Researcher: The target is the ribonuclease P protein component from Gammaproteobacteria.

Target sequence: MRNPKKKNPNLTKLFSCKSFRVLKKDNGDGFEVSISKKYFKLAVDRNKIKRRIKEIIRKNGYSDFLSNGFVFSVFRPFAELSYENANKEIQEAIEEIKKIS

Starting minibinder sequence: NPLPPMFAVDVDEFLQLSVEEQKRRVEYYERLFKEEYGKMSPAERYAAENMGWQLVNLYEIHLRNQ

Folding the sequences together gives this model.
């Protein structure tokens, strides 16, 4: 087992709501959508969610959030959102994050 | 808020736990949810289940980034 430098990962919570949470990895690169396989058992469903999130981010001009260690942690209520409501919630999340950064 | 107090989790505290402790917390939560399921309303069950999936997601992110 590799010996990690720290006991816990350096994750910063940036935003939370009922549908998802946005985290950032310290010294992070890349972009991640984290979706529990226990709840979303089919890979096709998880991939649809990932594509929807990426599409919303790109279309709203937030492409910087598709790198730099951002993690979108997706919860069950997200799957119940229409595209329009998912779009609104993600825009609100990113605009709030921009205010603190 | 329909979340019964016994299922409330401080996310900031949870994020400070080791992977091993997070795993034990998730397992405890899942056992408690099964034990209390019949005593909860549908709204309480939904809220408690969603909190559980939030904890599982945080644990999985932590584990993946070890």
């Amino acid at each position: 087992m590799r010996n990690p430098k720290k006991k816990n990962p350096n994750l910063t919570k940036l935003f939370s709501c009922k549908s998802f949470r946005v985290l950032k990895k310290d010294n992070g690169d890349g972009f991640e959508v984290s979706i529990s396989k226990k709840y979303f058992k089919l890979a096709v469903d998880r991939n649809k969610i990932k594509r929807r999130i990426k599409e919303i981010i790109r279309k709203n001009g937030y492409s910087d959030f598709l790198s730099n260690g951002f993690v979108f942690s997706v919860f069950r209520p997200f799957a119940e959102l229409s595209y329009e409501n998912a779009n609104k919630e993600i825009q609100e999340a990113i605009e709030e994050i921009k205010k603190i950064s | 808020n329909p979340l019964p107090p016994m299922f409330a989790v401080d996310v900031d505290e949870f994020l400070q736990l080791s992977v091993e402790e997070q795993k034990r917390r998730v397992e405890y939560y899942e056992r408690l949810f099964k034990e209390e399921y019949g005593k909860m309303s549908p709204a309480e069950r939904y809220a408690a289940e969603n909190m559980g999936w939030q904890l599982v997601n945080l644990y999985e992110i932590h584990l993946r980034n070890q």

Modeller: All structures and binding effects here are computed and would need confirming by experiment.

Researcher: If we mutate the binder's leucine 17 to threonine, does it hold onto the target any differently?

Modeller: Yes, it is predicted to lose some hold. Leu17 sits in a binder loop and only grazes the target's Asn8. With threonine, the binder cannot be placed reliably on the target, which so faint a contact does little to explain. The starting sequence remains the working design.

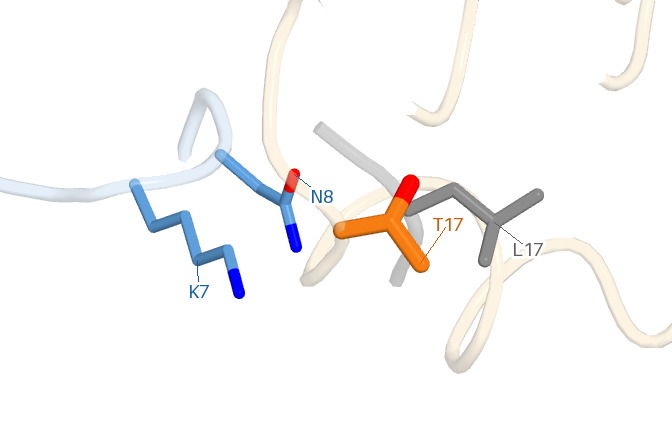
Leucine 17 to threonine on the earlier pose near target Lys7 and Asn8, with the old side chain gray, the new one orange and target residues blue. Only one of the repeated predictions is pictured each time, with dashes for its possible hydrogen bonds; the discussion ignores those that don't recur across predictions.

Researcher: Explain briefly how mutating glutamate 60 to arginine changes binding.

Modeller: It erodes predicted binding, so glutamate stays. Glu60, on the binder's third helix, lightly touches the target's Ser36, and the arginine design has no dependable pose. Reversing the charge may be unwelcome so near the target's Lys37 and Lys38.

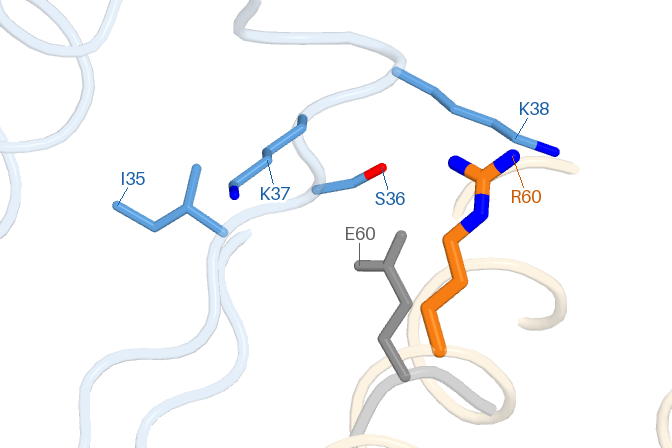
Glutamate 60 to arginine, overlaid on the earlier pose beside target Ile35, Ser36, Lys37 and Lys38.

Researcher: Is glutamine 54 to tryptophan an upgrade?

Modeller: No, a predicted downgrade, and it is dropped. Gln54, on the binder's third helix, hydrogen bonds to the target's Arg21 and rests against its Phe75. Tryptophan leaves the binding arrangement uncertain. Its ring lacks glutamine's oxygen for accepting a hydrogen bond and may be too bulky here.

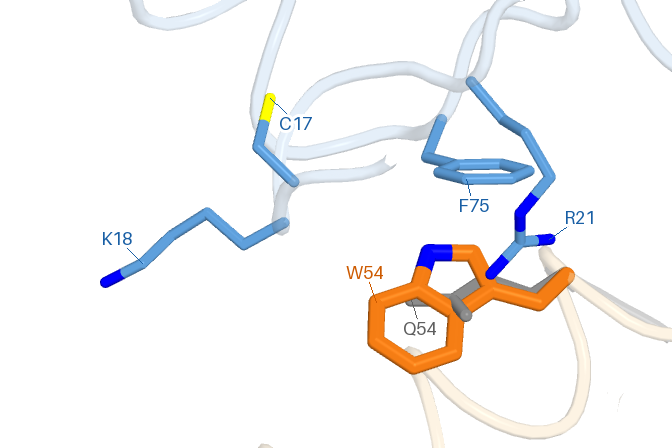
Glutamine 54 to tryptophan, with target Cys17, Lys18, Arg21 and Phe75.

Researcher: After glycine 52 to isoleucine and histidine 62 to threonine, how well does the binder bind?

Modeller: Better than before, by prediction. Both lie on the third helix. Position 52 has no lasting target contact in either form, while position 62 trades the target's Pro9 for its Asn8. The binder's Asn50 also gains a hydrogen bond to target Arg76. Replacing a flexible glycine may steady the helix, but neither mutation can be credited alone. Both enter the working design.

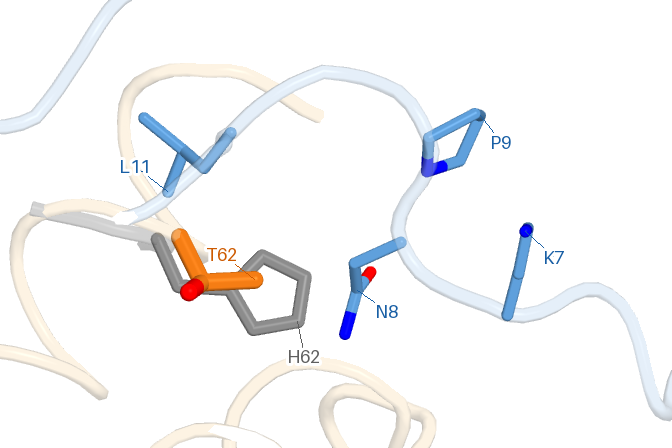
Histidine 62 to threonine, with target Lys7, Asn8, Pro9 and Leu11.

Researcher: Is asparagine 57 to aspartate, together with isoleucine 61 to valine, harmful or helpful?

Modeller: Helpful, the predictions suggest. On the binder's third helix, Asn57 hydrogen bonds to target Ser34 and Ser73. Aspartate gives up a bond to the Ser34 backbone but keeps both serines as partners, adding a salt bridge to target Arg21 and contact with Phe75. The smaller Val61 still meets target Leu11 and Val71, but no longer Leu23 or Ser34. The binder's Gln54 now bonds to that arginine through its backbone, and its Val11 loses contact.

The new charge pair plausibly outweighs the lost packing, though the two effects cannot be separated. Both mutations are carried forward.

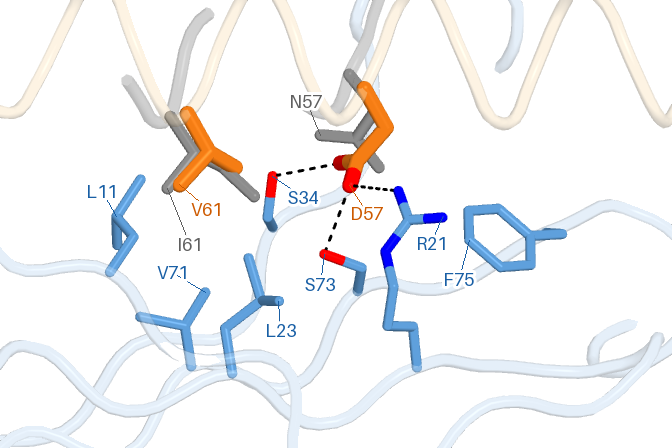
Asparagine 57 to aspartate and isoleucine 61 to valine, with target Leu11, Arg21, Ser34, Val71, Ser73 and Phe75.

Researcher: Does leucine 17 to aspartate with tryptophan 53 to glutamine sacrifice binding strength?

Modeller: Yes, a great deal of predicted strength. The binder's Leu17 only brushes target Asn8, but Trp53, on its third helix, lies against the target's Tyr39, Phe40, Phe75 and Arg76. The new design has no trustworthy pose. Losing that aromatic packing could be responsible, although the loop mutation may contribute. Neither is kept.

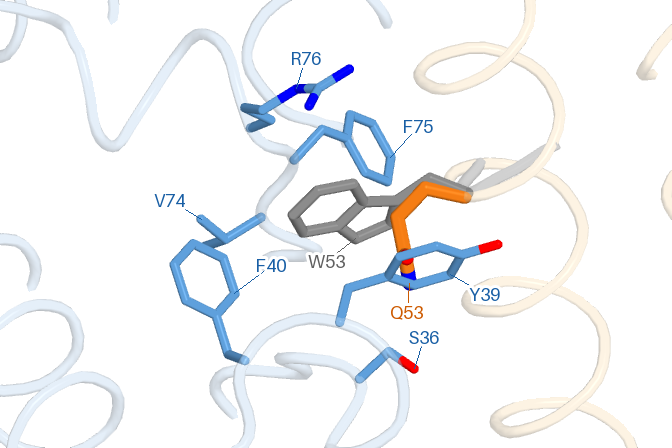
Tryptophan 53 to glutamine, overlaid on the earlier pose among target Tyr39, Phe40, Phe75 and Arg76.

Researcher: If we change leucine 15 to aspartate and arginine 64 to glutamate, does the binder hold on any differently?

Modeller: Yes, its modelled hold is far weaker, so both are discarded. Leu15, on the first helix, just reaches target Asn8 and Lys13. Arg64, on the third, forms a salt bridge with target Glu32 and a hydrogen bond with Ser34. No clear pose emerges afterward. Glutamate would probably repel Glu32, but its share of the loss is unknown.

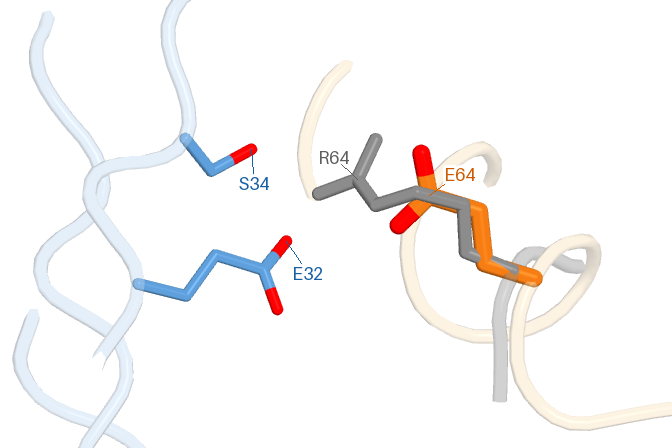
Arginine 64 to glutamate, overlaid on the earlier pose beside target Glu32 and Ser34.

Researcher: How does aspartate 57 to glutamate change binding?

Modeller: It weakens computed binding. Glutamate keeps the hydrogen bond to target Ser34 and the contact with Phe75, and reaches Ile35 and the Ser36 backbone. However, it loses the target's Arg21 and Ser73. The charge is unchanged, so the extra carbon seems to carry it away from its best partners. Asp57 stays.

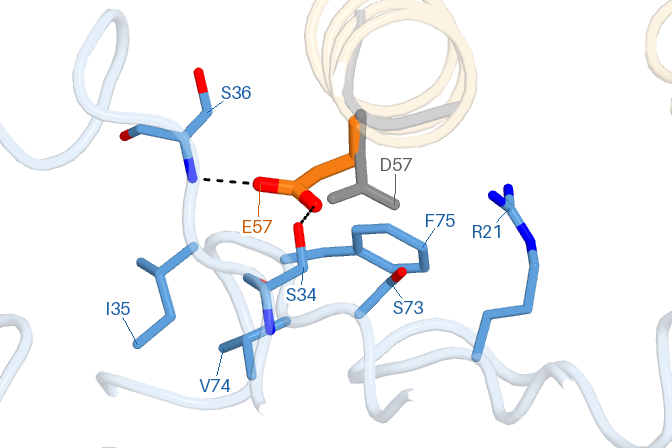
Aspartate 57 to glutamate, with target Arg21, Ser34, Ile35, Ser36, Ser73 and Phe75.

Researcher: Is arginine 64 to threonine an upgrade?

Modeller: No, a large predicted downgrade. Threonine is short and neutral, so it cannot reproduce the salt bridge to target Glu32 and probably cannot reach Ser34. The binder's placement becomes unreliable. Removing the arginine thus appears costly even without introducing an opposite charge, and the working design keeps it.

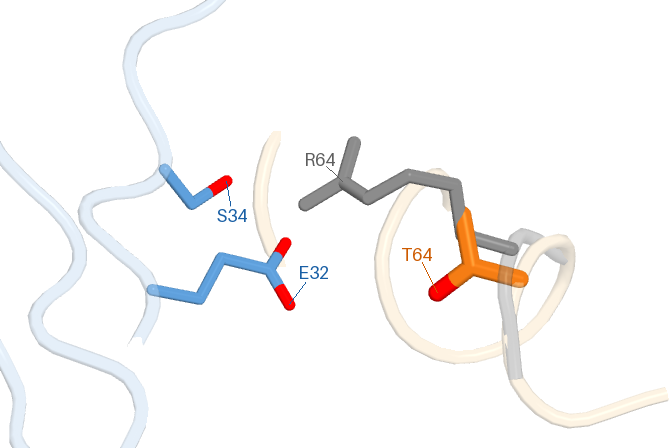
Arginine 64 to threonine, overlaid on the earlier pose beside target Glu32 and Ser34.

Researcher: After glutamate 49 to tryptophan and glutamate 60 to glutamine, how well does it bind?

Modeller: It is expected to bind less well. On the third helix, position 49 exchanges a salt bridge with target Arg76 for packing against that arginine and Tyr39. Glu60 hydrogen bonds to target Ser36 in the working design, whereas glutamine makes no persistent contact. The binder's Thr62 picks up target Pro9, but the added packing apparently fails to repay the lost polar interactions. Either mutation could be responsible, and both are dropped.

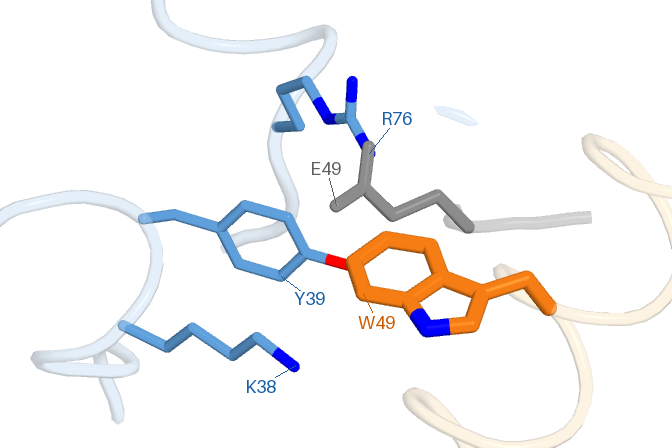
Glutamate 49 to tryptophan, with target Lys38, Tyr39 and Arg76.

Researcher: Is tryptophan 53 to glutamate harmful or helpful?

Modeller: Very helpful, according to the prediction. Glutamate loses tryptophan's contact with target Phe40 but still lies against Tyr39, Phe75 and Arg76. It adds both a salt bridge to Arg76 and a hydrogen bond to its backbone, which probably suit this spot better than a large ring does.

Elsewhere, the binder's Val11, Asn50 and Gln66 gain contact with target Lys13, Lys18 and Lys6, respectively. Binder Asp12 loses its salt bridge to Lys13, and binder Tyr46 leaves Arg76. Glu53 joins the working design.

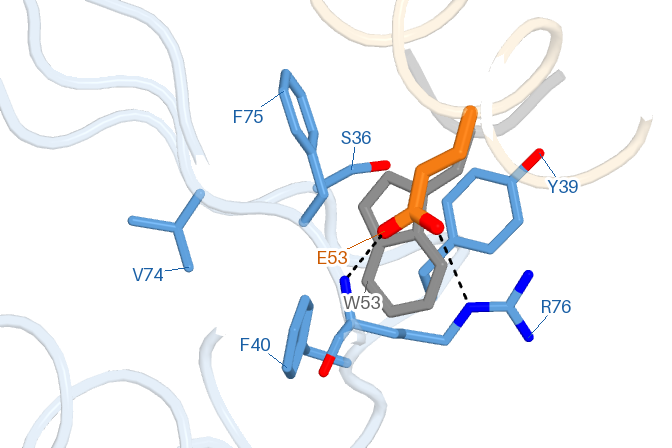
Tryptophan 53 to glutamate, with target Tyr39, Phe40, Phe75 and Arg76.

Researcher: Does glutamate 53 to methionine sacrifice binding strength?

Modeller: Yes, modelled strength falls. Methionine touches the same target residues, Tyr39, Phe75 and Arg76, but makes neither the salt bridge nor the backbone hydrogen bond. Although contacts also shift elsewhere, this suggests that those polar links add something packing does not supply. Glu53 is retained.

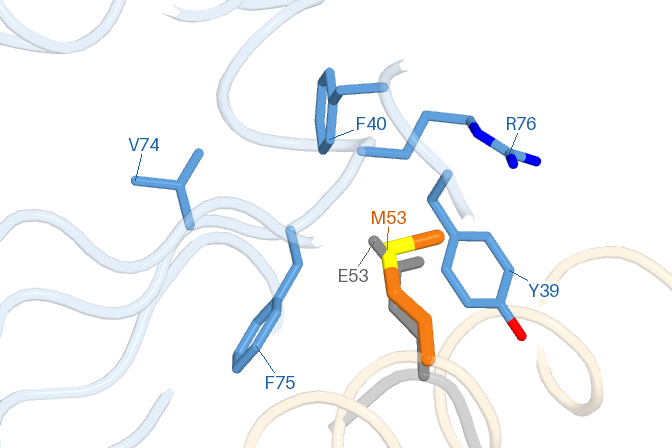
Glutamate 53 to methionine, with target Tyr39, Phe75 and Arg76.

Researcher: If we switch glutamate 20 to glutamine, does the binder's hold change?

Modeller: Not really; it is predicted to be about the same. Position 20 is on the second helix, and neither side chain keeps up a contact with the target, so its charge seems to matter little. The working design is unchanged.

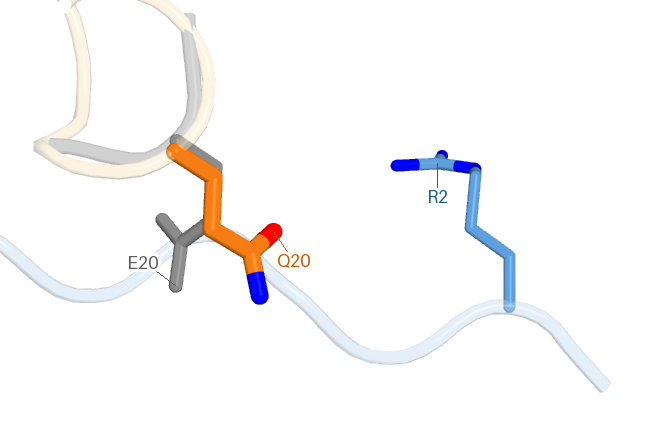
Glutamate 20 to glutamine, with target Arg2.

Researcher: Explain how glutamate 53 to arginine changes binding.

Modeller: It sharply erodes predicted binding. Arginine touches and hydrogen bonds to target Tyr39, but puts a positive charge beside target Arg76, where glutamate makes a salt bridge. Repulsion is the likely cost. The binder's Glu30 also loses target Lys38, and its Asn50 loses target Lys18. Glutamate stays.

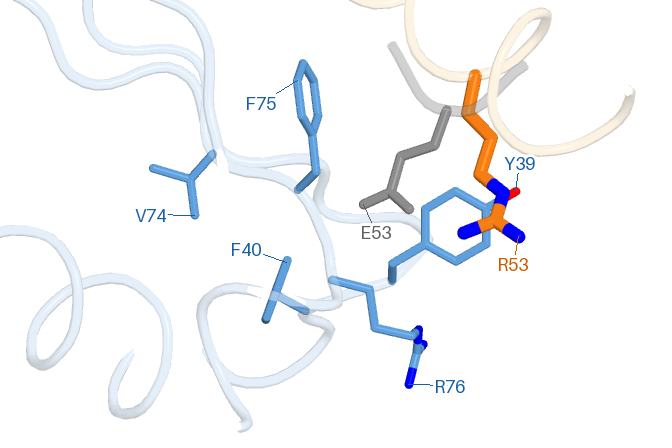
Glutamate 53 to arginine, with target Tyr39, Phe75 and Arg76.

Researcher: Is isoleucine 52 to asparagine an upgrade?

Modeller: No, a steep computed downgrade. The binder's Ile52 only skims target Tyr39, yet asparagine leaves no convincing pose. The contacts don't explain this. Isoleucine may support the binder's own fold in a way a polar side chain cannot, and it remains in the working design.

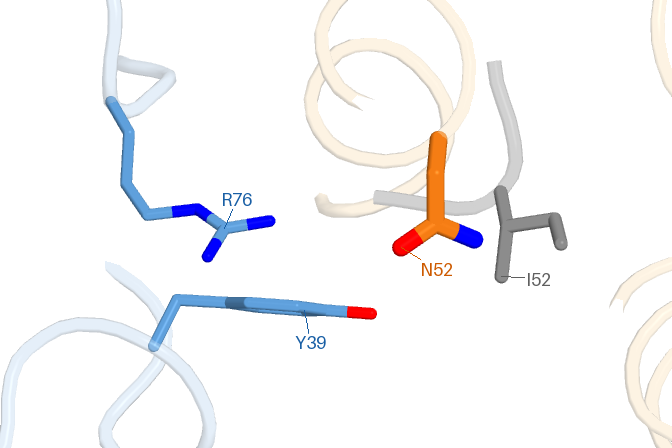
Isoleucine 52 to asparagine, overlaid on the earlier pose near target Tyr39 and Arg76.

Researcher: After aspartate 12 to glutamate and aspartate 57 to tryptophan, how well does it bind?

Modeller: Far less well, the prediction says. Asp12, on the first helix, hardly meets target Lys13, whereas Asp57 engages the target's Arg21, Ser34, Ser73 and Phe75. The binder now adopts a different pose, in which neither new residue has a stable target contact. A bulky ring disrupting that polar network seems the likelier cause, though it isn't isolated. Both mutations are set aside.

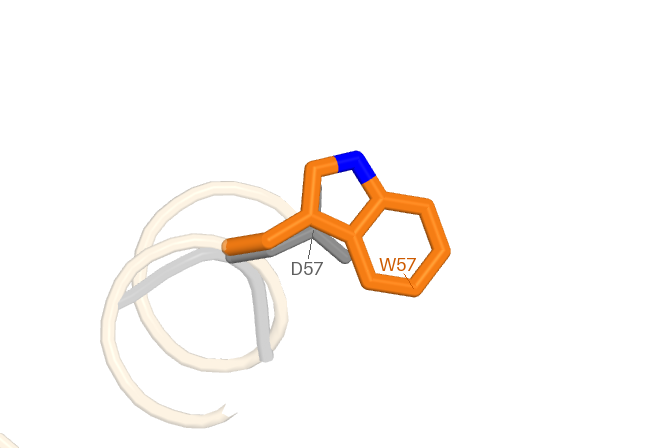
Aspartate 57 to tryptophan, with the old binder laid onto the new pose and no target residue near enough to draw.

Researcher: Is leucine 15 to tyrosine with arginine 64 to tyrosine harmful or helpful?

Modeller: Very harmful, as modelled, so neither is adopted. In the working design, Leu15 rests against target Leu11, and Arg64 engages target Glu32 and Ser34. With the tyrosines, the pose is unresolved. Losing the salt bridge would fit the other designs that replace Arg64, though extra bulk at position 15 may also hurt.

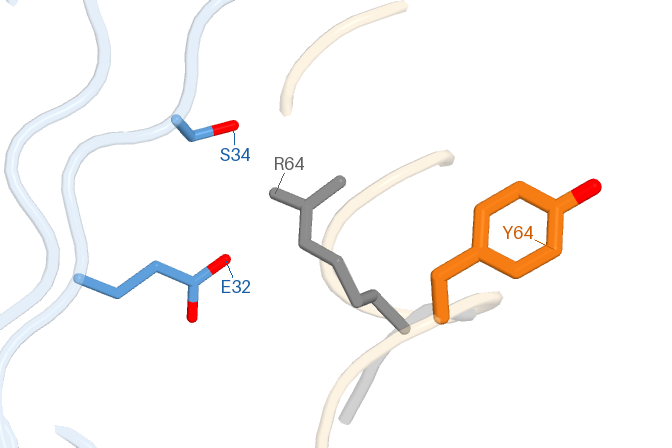
Arginine 64 to tyrosine, overlaid on the earlier pose beside target Glu32 and Ser34.

Researcher: Does glutamate 53 to tryptophan with glutamine 54 to tryptophan sacrifice binding strength?

Modeller: Yes, predicted strength drops greatly. The pair removes Glu53's salt bridge to target Arg76 and replaces Gln54, which touches target Phe75 and bonds through its own backbone to target Arg21. No reliable pose results. Tryptophan is less favored at each position in the separate designs, so both probably contribute. Neither is kept.

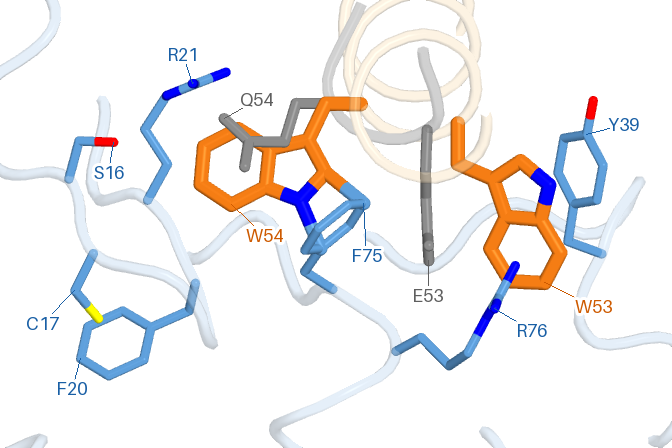
Glutamate 53 and glutamine 54 each to tryptophan, with target Arg21, Tyr39, Phe75 and Arg76.

Researcher: Which design comes out best overall?

Modeller: The one carrying glycine 52 to isoleucine, tryptophan 53 to glutamate, asparagine 57 to aspartate, isoleucine 61 to valine and histidine 62 to threonine. It is predicted to bind far better than the start, with a confidently modelled interface.

Final sequence: NPLPPMFAVDVDEFLQLSVEEQKRRVEYYERLFKEEYGKMSPAERYAAENMIEQLVDLYEVTLRNQ

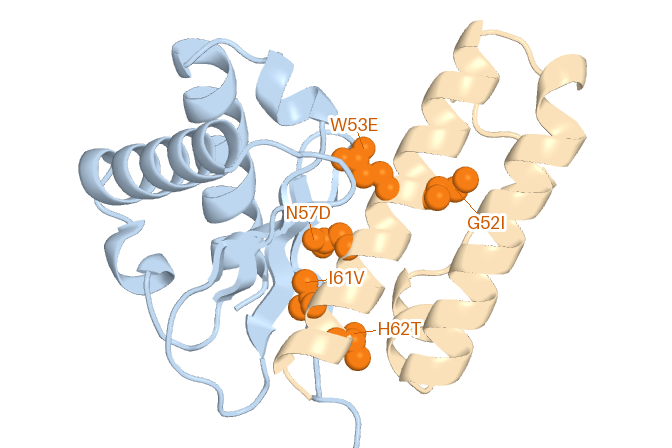
The final complex, with the target pale blue, the binder pale orange and side chains that differ from the start as orange spheres.

Researcher: What does this target want from a binder?

Modeller: The predictions favor a third helix with well-placed charges. Binder position 53 does best with glutamate facing target Arg76. Position 57 suits a short aspartate among the target's Arg21, Ser34 and Ser73, and position 64 suits arginine facing the target's Glu32 and Ser34.

Around these, the favored design has Gln54 against target Phe75, Glu60 bonded to target Ser36, and a small hydrophobic Val61 against target Leu11 and Val71. It also keeps Ile52 and Leu17, which seem to matter more than their sparse contacts suggest. The separate value of Val61 and Thr62 is unknown.

The predictions argue against a positive charge at binder position 53, longer side chains at 57, tryptophan at 54, arginine at 60, asparagine at 52 and giving up Arg64. On this surface they favor complementary charge with a suitable reach over added bulk.